How does an antibody get a grip on a surface dominated by charged and polar groups? Water already serves those groups well, so a binder has to replace each partner it strips away and make good use of what little nonpolar surface there is. That is the problem on this ester cyclase from Cyanophyceae, where the site spreads over helices, strands and loops rich in carboxylates.

The target: MMYTQQTDYKTVIRDRFYHQAVDGNHLELIDEIFSPDCKFYASGEQEAVGRDAFKDYLSLFREALNFRHSVDDQIAEGDKVTTRWTVRGKHTKSLLGYEGRGNEVLYSGISIFEFNGSGQVVEVWSAFDQLGLHKQLGAAEPTPF

The starting antibody Fv: VH: QVQLQQSGPELVRPGASVKMSCKASGYIVASSAMHWVKQRPGQALEWIGMIFESLELNTLNQKFRGKATLNVDKSSNTAYMQLSSLTSEDSAVYYCARDNGGLDYWGQGTTLTVSS VL: DIQMTQSPASLSASVGETVTITCRASENIRNSLTWYQQKQGKSPQLLVYNANKLAEGVPSRFSGSGSGTQFSLKINSLQPEDFGGYFCQHDRRPPITFGGGTKLEVK

Computed backbone of the complex, before any changes:
């Protein structure tokens, strides 16, 4: 069995970030996992936000959705880890302009995490099912073609 | 105030092992990466490795595999480095340094002399 | 491994002058470049991180620039306390490596 740095990085992302920091509401772990200058690129955004703004974003979504993540797949090469994830939650508070009605939400995405030489994440790219999320929050269903 | 206090100088014979300490105050050592660096006169500094205890990361420069072992004792807030099978090439000053967006705090250094 | 080539190895200058020290990385390290000062017999001290960000307490006469593979540390209006050693470091990916250093001496 190969004991590689990529295996350690996958575990940091799956266990420390998703299970503990995000789902376990231990947002102080964000300061350990991500460098102070980490750049976070949200789905469709060309400009990154910083680590503090990212924590605020997670808090907002968590408060509104009380979500949990499953890590469905991970691929690592070199200093990068790609994670395919699914969110399950319940929409109980205002989010993205939609009031919560207690309905369940389910959406998925992919995030790419890049590590530096000190074992911290310095860049995150994410893409997720934005249309599916907005539809579940209450947006009008688009007309099929 | 962050401080890193390293153990005192070591004079040892070839073939022995040595264990150096780096006691942290002003922060929790397990919650940041701790790097170890070797400095010999007339040479560039060499990175030995790092340990980030809370993330369970322990990475060595390939050059130091089998030579160096890195550990953290959370209860004493102290990082350790052990060097084994010492030779004269291991004579150097050794530093521990905390990573927080750069190596922002360094210990005072531990001088190791391996004499034949 | 990523190699850091620093120049010059030594430099003589007078108080009040402006000097520039350079580092070149053997491959793209984006902004993962750090500068340190080291006085003889002392531990290194952080000056600049992320290529151009000044560390806490470092005088504004120090500045870092560059990205990718070419980086510079500039010291404007040298003061007596600025003489000593300087070196760069990357942390793009393991192993972390250092430049060979520059000794800045009073003329």
């Amino acid at each position: 069995m190969m004991y590689t740095q990529q295996t350690d990085y996958k575990t940091v992302i799956r266990d420390r970030f998703y299970h503990q920091a995000v789902d376990g509401n231990h947002l102080e772990l964000i300061d350990e996992i991500f460098s102070p200058d980490c750049k976070f690129y949200a789905s469709g955004e060309q400009e990154a936000v910083g680590r503090d703004a990212f924590k605020d974003y997670l808090s907002l979504f968590r408060e509104a959705l009380n979500f949990r993540h499953s890590v469905d797949d991970q691929i690592a090469e070199g200093d990068k880890v790609t994670t395919r994830w699914t969110v399950r939650g319940k929409h109980t508070k205002s989010l993205l302009g939609y009031e919560g009605r207690g309905n369940e939400v389910l959406y998925s995405g992919i995030s790419i995490f890049e590590f530096n030489g000190s074992g911290q994440v310095v860049e995150v790219w994410s893409a997720f099912d934005q249309l599916g999320l907005h539809k579940q929050l209450g947006a009008a269903e688009p007309t099929p073609f | 105030q962050v401080q890193l206090q390293q153990s005192g100088p070591e004079l040892v014979r070839p073939g022995a092992s040595v264990k150096m300490s780096c006691k942290a105050s002003g922060y929790i050592v397990a919650s940041s990466a701790m790097h170890w660096v070797k400095q010999r006169p007339g040479q560039a500094l060499e990175w030995i490795g790092m340990i980030f205890e809370s993330l369970e990361l322990n990475t060595l420069n390939q050059k130091f595999r089998g030579k160096a072992t890195l550990n953290v004792d959370k209860s004493s807030n102290t990082a350790y480095m052990q060097l084994s099978s010492l030779t004269s090439e291991d004579s150097a000053v050794y530093y521990c340094a905390r990573d927080n967006g750069g190596l922002d705090y360094w210990g005072q250094g531990t001088t190791l002399t391996v004499s034949s | 491994d990523i190699q850091m080539t620093q120049s010059p190895a030594s430099l003589s200058a007078s108080v009040g002058e402006t000097v520039t020290i350079t580092c070149r990385a053997s491959e793209n390290i984006r902004n993962s470049l750090t500068w340190y000062q080291q006085k003889q017999g002392k531990s290194p001290q952080l000056l600049v991180y992320n290529a151009n960000k000044l560390a806490e307490g470092v005088p504004s006469r120090f500045s870092g620039s560059g990205s990718g593979t070419q980086f510079s540390l500039k010291i404007n209006s040298l003061q007596p306390e600025d003489f000593g050693g300087y070196f760069c470091q990357h942390d793009r990916r393991p192993p972390i490596t250092f430049g060979g250093g520059t000794k800045l001496e009073v003329k």

Every structure and outcome here is a computer prediction, and none is a laboratory measurement. Numbering runs sequentially along each chain, with no antibody scheme, and binder residues are marked VH or VL.

At the start, CDR-H2 lies against the target's helical residues, CDR-H3 and CDR-L3 meet its loop at G117 and S118, and VL arginines pair with its acids. Each trial mutates the best design so far, which we call the reference.

## Trial 1: VL position 94

VL P94Q, in CDR-L3, outperforms the starting design in silico. Proline only rests against the target's Q5 and G117. Glutamine keeps touching G117 and adds hydrogen bonds to Q5 and the G117 backbone. Its amide probably supplies partners that a proline ring cannot, enough to offset VH H35 and M50 losing contact with the target's S118. This variant becomes the reference.

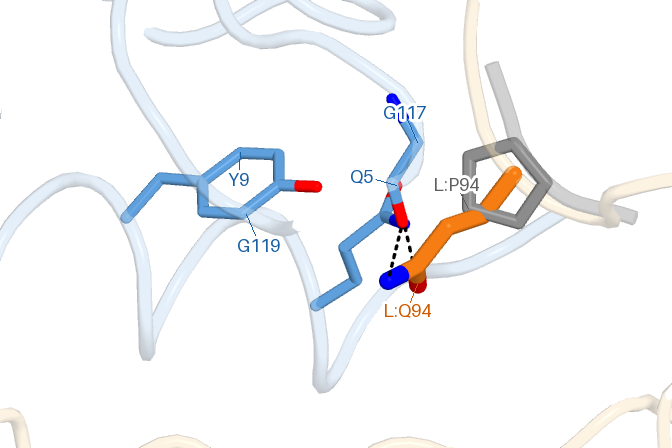
VL P94Q with the old side chain in gray, the new one in orange, and target residues Q5, Y9, G117 and G119 in blue. Dashes in these pictures mark polar contacts in a single prediction; the discussion ignores those that don't recur across predictions.

## Trial 2: VH position 31

With VH S31G in CDR-H1, predicted binding is about the same. In the reference, serine only grazes the target's E32, and glycine does likewise, so the hydroxyl seems to contribute little. VH L55 also slips off the target's R16 at no evident cost. We keep serine.

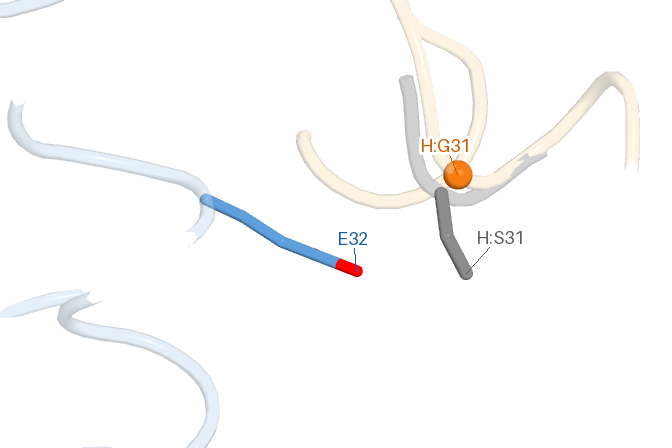
VH S31G beside the target's E32.

## Trial 3: VH position 56

VH E56L, in CDR-H2, performs on a par with the reference in silico. Glutamate and leucine each just brush the target's D8, which suggests an exposed position where charge matters little. Elsewhere, VH M50 and F52 pick up packing on the target's S118 and Q120, to no clear benefit. Glutamate stays.

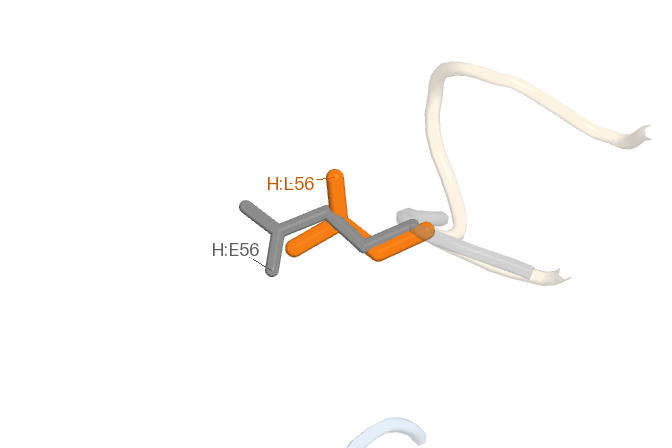
VH E56L, with no target residue near enough to be drawn.

## Trial 4: VL position 92

Predicted binding holds steady with VL R92I in CDR-L3. Arginine forms salt bridges with the target's D79 and E114, whereas isoleucine only skims D79, F115, N116 and G117. VH M50 regains S118 on the target. Surface salt bridges can repay little more than the cost of shedding water, which may be why this swap is tolerated. The reference keeps arginine.

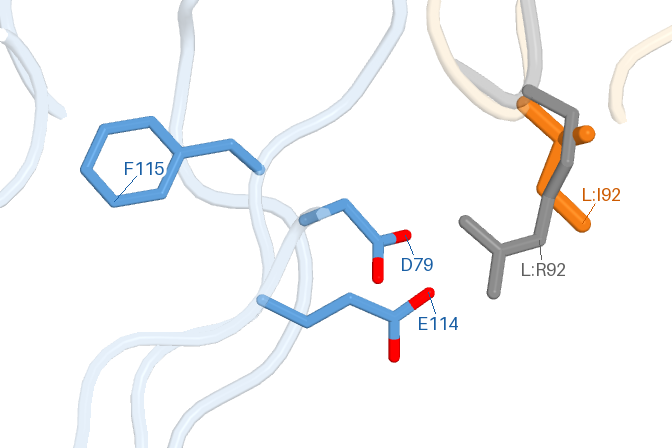
VL R92I near the target's D79, E114 and F115.

## Trial 5: VL position 31

VL N31H, in CDR-L1, is predicted to bind neither better nor worse. Asparagine sits at the fringe of the target's D37, and histidine has no consistent contact, so there is apparently little to lose. Added packing by VH M50 and D99 on the target's S118, and by VH F52 on its Q120, leaves the balance unchanged. We stay with asparagine.

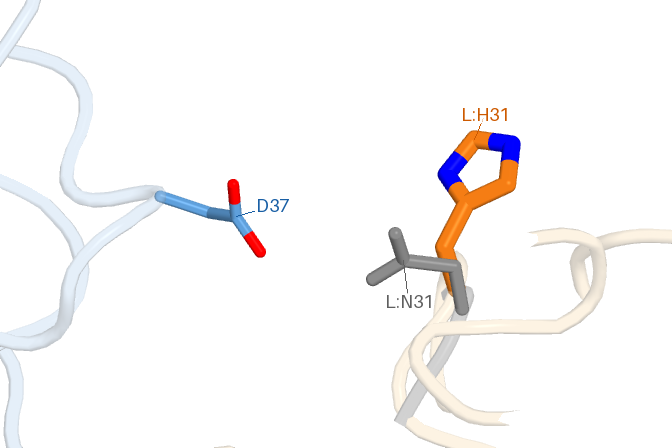
VL N31H near the target's D37.

## Trial 6: VH position 57

VH L57F, in CDR-H2, underperforms in silico by a wide margin. Leucine nestles among the target's D8, Y9, V12 and G119. Phenylalanine reaches the same group except for V12. Both side chains are hydrophobic, so the likely issue is shape: a flat, rigid ring may be unable to settle where branched leucine fits. Leucine is retained.

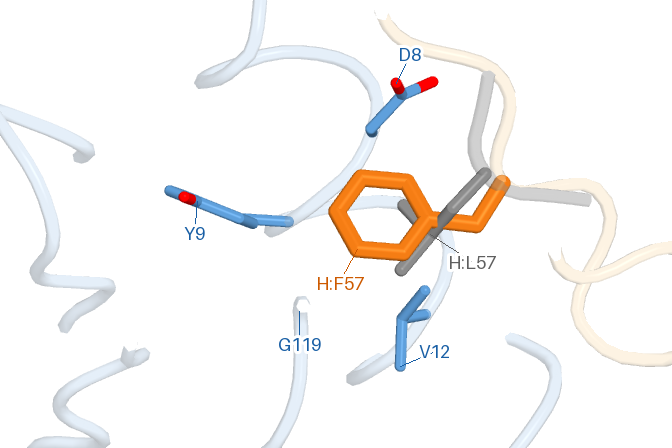
VH L57F among the target's D8, Y9, V12 and G119.

## Trial 7: VH position 52

For VH F52L, also in CDR-H2, the prediction is essentially a tie. The ring lies against the target's E32, while the smaller leucine hardly reaches it. Meanwhile, the VH N58 backbone gains a hydrogen bond to the target's D8. Either that compensates or the ring's packing is worth little, and we cannot tell which. Phenylalanine remains.

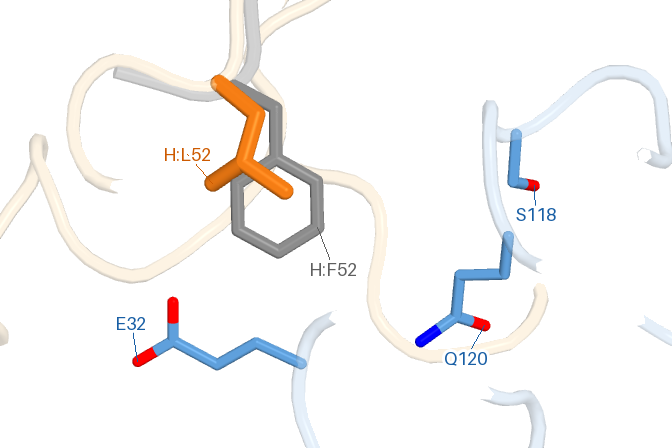
VH F52L with the target's E32, S118 and Q120.

## Trial 8: VH position 31

VH S31I comes out level with the reference in silico. Isoleucine packs against the target's E32, which serine only grazes, and VH M50 and F52 gain contact with the target's S118 and Q120. Since glycine, serine and isoleucine all fare alike, this CDR-H1 position appears fairly indifferent to size. The mutation is not carried forward.

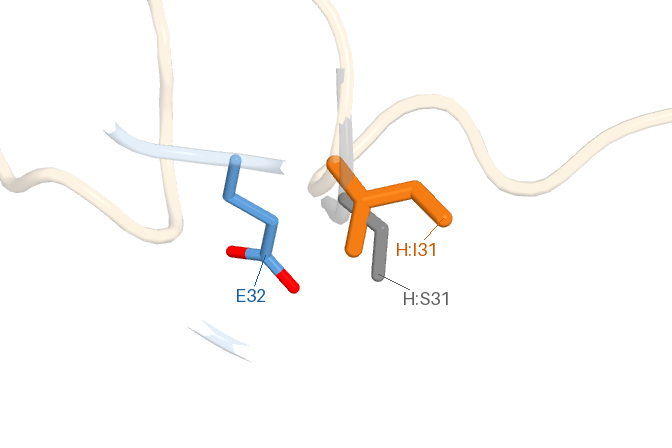
VH S31I beside the target's E32.

## Trial 9: VH position 55

VH L55P, in CDR-H2, is predicted to bind far worse. Leucine covers the target's I33 and the side chains of R16 and E32. With proline, the antibody cannot be placed on the target with any confidence, so we have no new contacts to read. Proline shortens the side chain, restricts the backbone and removes its NH, any of which could unsettle this loop. We keep leucine.

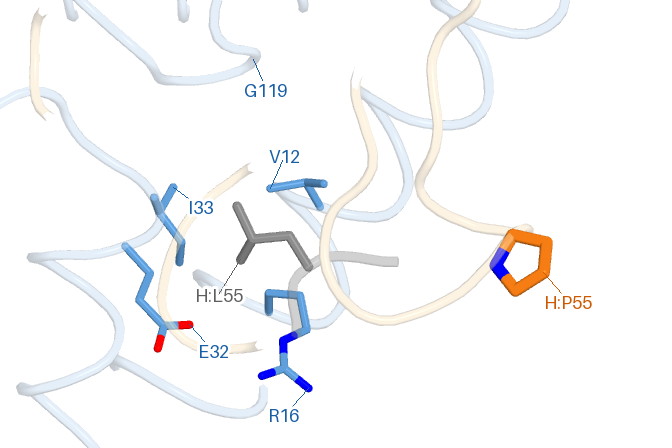
VH L55P laid onto the reference pose, with the target's V12, R16, E32, I33 and G119.

## Trial 10: VH position 101

The variant with VH G101R in CDR-H3 is predicted to bind better. Glycine makes no lasting contact. Arginine reaches a target loop, packs against P36 and forms a salt bridge with D37. The match seems natural, with a long hydrocarbon stem for the proline and a positive tip for the carboxylate. VH M50 also regains the target's S118, while VH L55 loses its R16. This is our new reference.

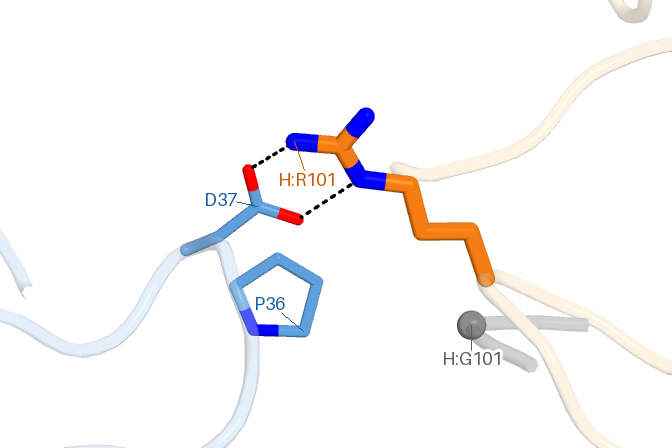
VH G101R with the target's P36 and D37.

## Trial 11: VH position 100

Next door, VH N100D makes no appreciable difference in silico. Neither asparagine nor aspartate engages the target steadily, which may be why an extra negative charge is tolerated near such an acidic site. VH M50 loses touch with the target's S118, and the reference stands.

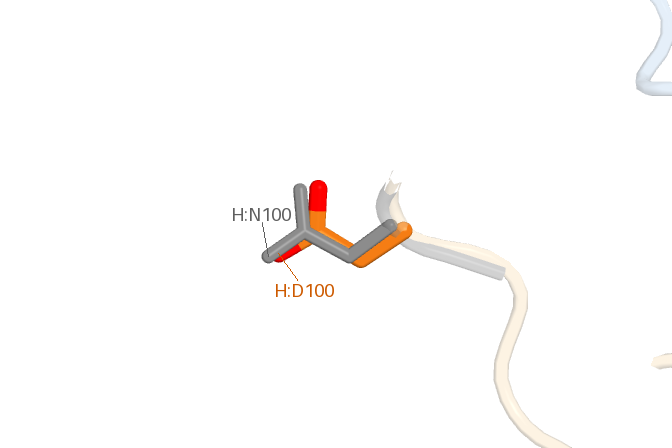
VH N100D, with no target residue within drawing distance.

## Trial 12: VL position 92

VL R92N heavily underperforms the reference in silico. The salt bridges to the target's D79 and E114 disappear, asparagine only skirts D79, F115, N116 and G117, and VH M50 comes off the target's S118. Yet isoleucine gives up the same salt bridges without penalty, so lost charge alone is an inadequate explanation. Asparagine might alter the shape of CDR-L3, and the reference has changed since trial 4, but the contacts do not settle the matter. Arginine stays.

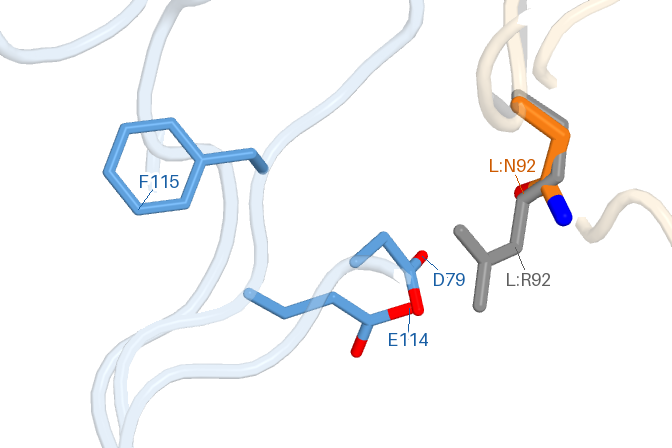
VL R92N near the target's D79, E114 and F115.

## Trial 13: VH position 54

VH S54H, in CDR-H2, is predicted to bind about as well as the reference. Serine hydrogen bonds to the target's E32 and, through its backbone, to R16. Histidine preserves this arrangement and adds packing on E32, while VH M50 loses the target's S118. The ring seems to do the hydroxyl's job with no net gain, and we keep serine.

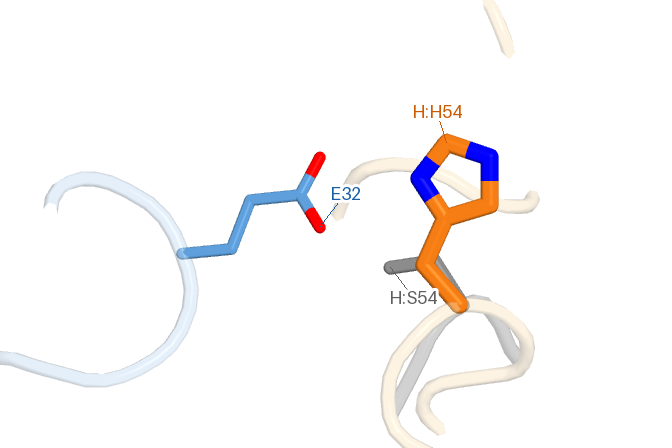
VH S54H beside the target's E32.

## Trial 14: VH position 99

VH D99N, in CDR-H3, outperforms the reference in silico. Aspartate already hydrogen bonds to the target's S118, and asparagine does so while also packing against it. Around them, VH A33 closes on S118, VH H35 recovers its hydrogen bond to it, and VL R92 adds packing on the target's E114. A neutral amide is plausibly cheaper to bury than a carboxylate, allowing a closer fit. The mutation is kept.

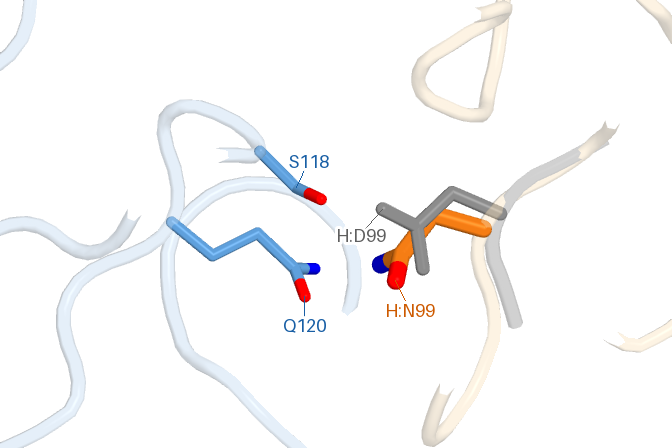
VH D99N with the target's S118 and Q120.

## What the site asks for

The best design combines VL P94Q with VH D99N/G101R. Its modelled interface is confident, and it is predicted to bind far better than the start.

Its sequence: VH: QVQLQQSGPELVRPGASVKMSCKASGYIVASSAMHWVKQRPGQALEWIGMIFESLELNTLNQKFRGKATLNVDKSSNTAYMQLSSLTSEDSAVYYCARNNRGLDYWGQGTTLTVSS VL: DIQMTQSPASLSASVGETVTITCRASENIRNSLTWYQQKQGKSPQLLVYNANKLAEGVPSRFSGSGSGTQFSLKINSLQPEDFGGYFCQHDRRQPITFGGGTKLEVK

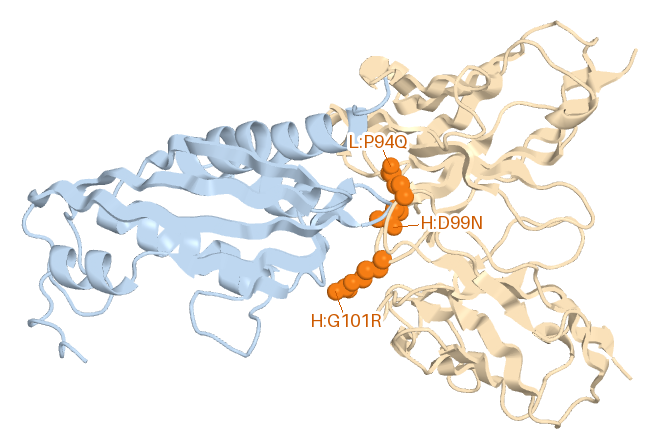
The whole final complex, with the target in pale blue, the binder in pale orange and the side chains that differ from the start as orange spheres.

So what does this target want? On its helical side, the predictions favor leucines at VH 55 and 57, covering the target's I33, Y9 and V12. Around its G117 and S118, they favor neutral amides that can both hydrogen bond and pack: glutamine at VL 94, which also reaches the target's Q5, and asparagine at VH 99, with VH H35 alongside. At the target's P36 and D37, they favor a long, positive side chain, arginine at VH 101.

Arginine at VL 92 suits the target's D79 and E114, although isoleucine is tolerated in the earlier background. VH 31, 52, 54, 56 and 100 and VL 31 accept the substitutions tried without a predicted gain, so extra contact is not enough in itself. The choices to avoid, as far as these predictions go, are proline at VH 55, phenylalanine at VH 57 and asparagine at VL 92.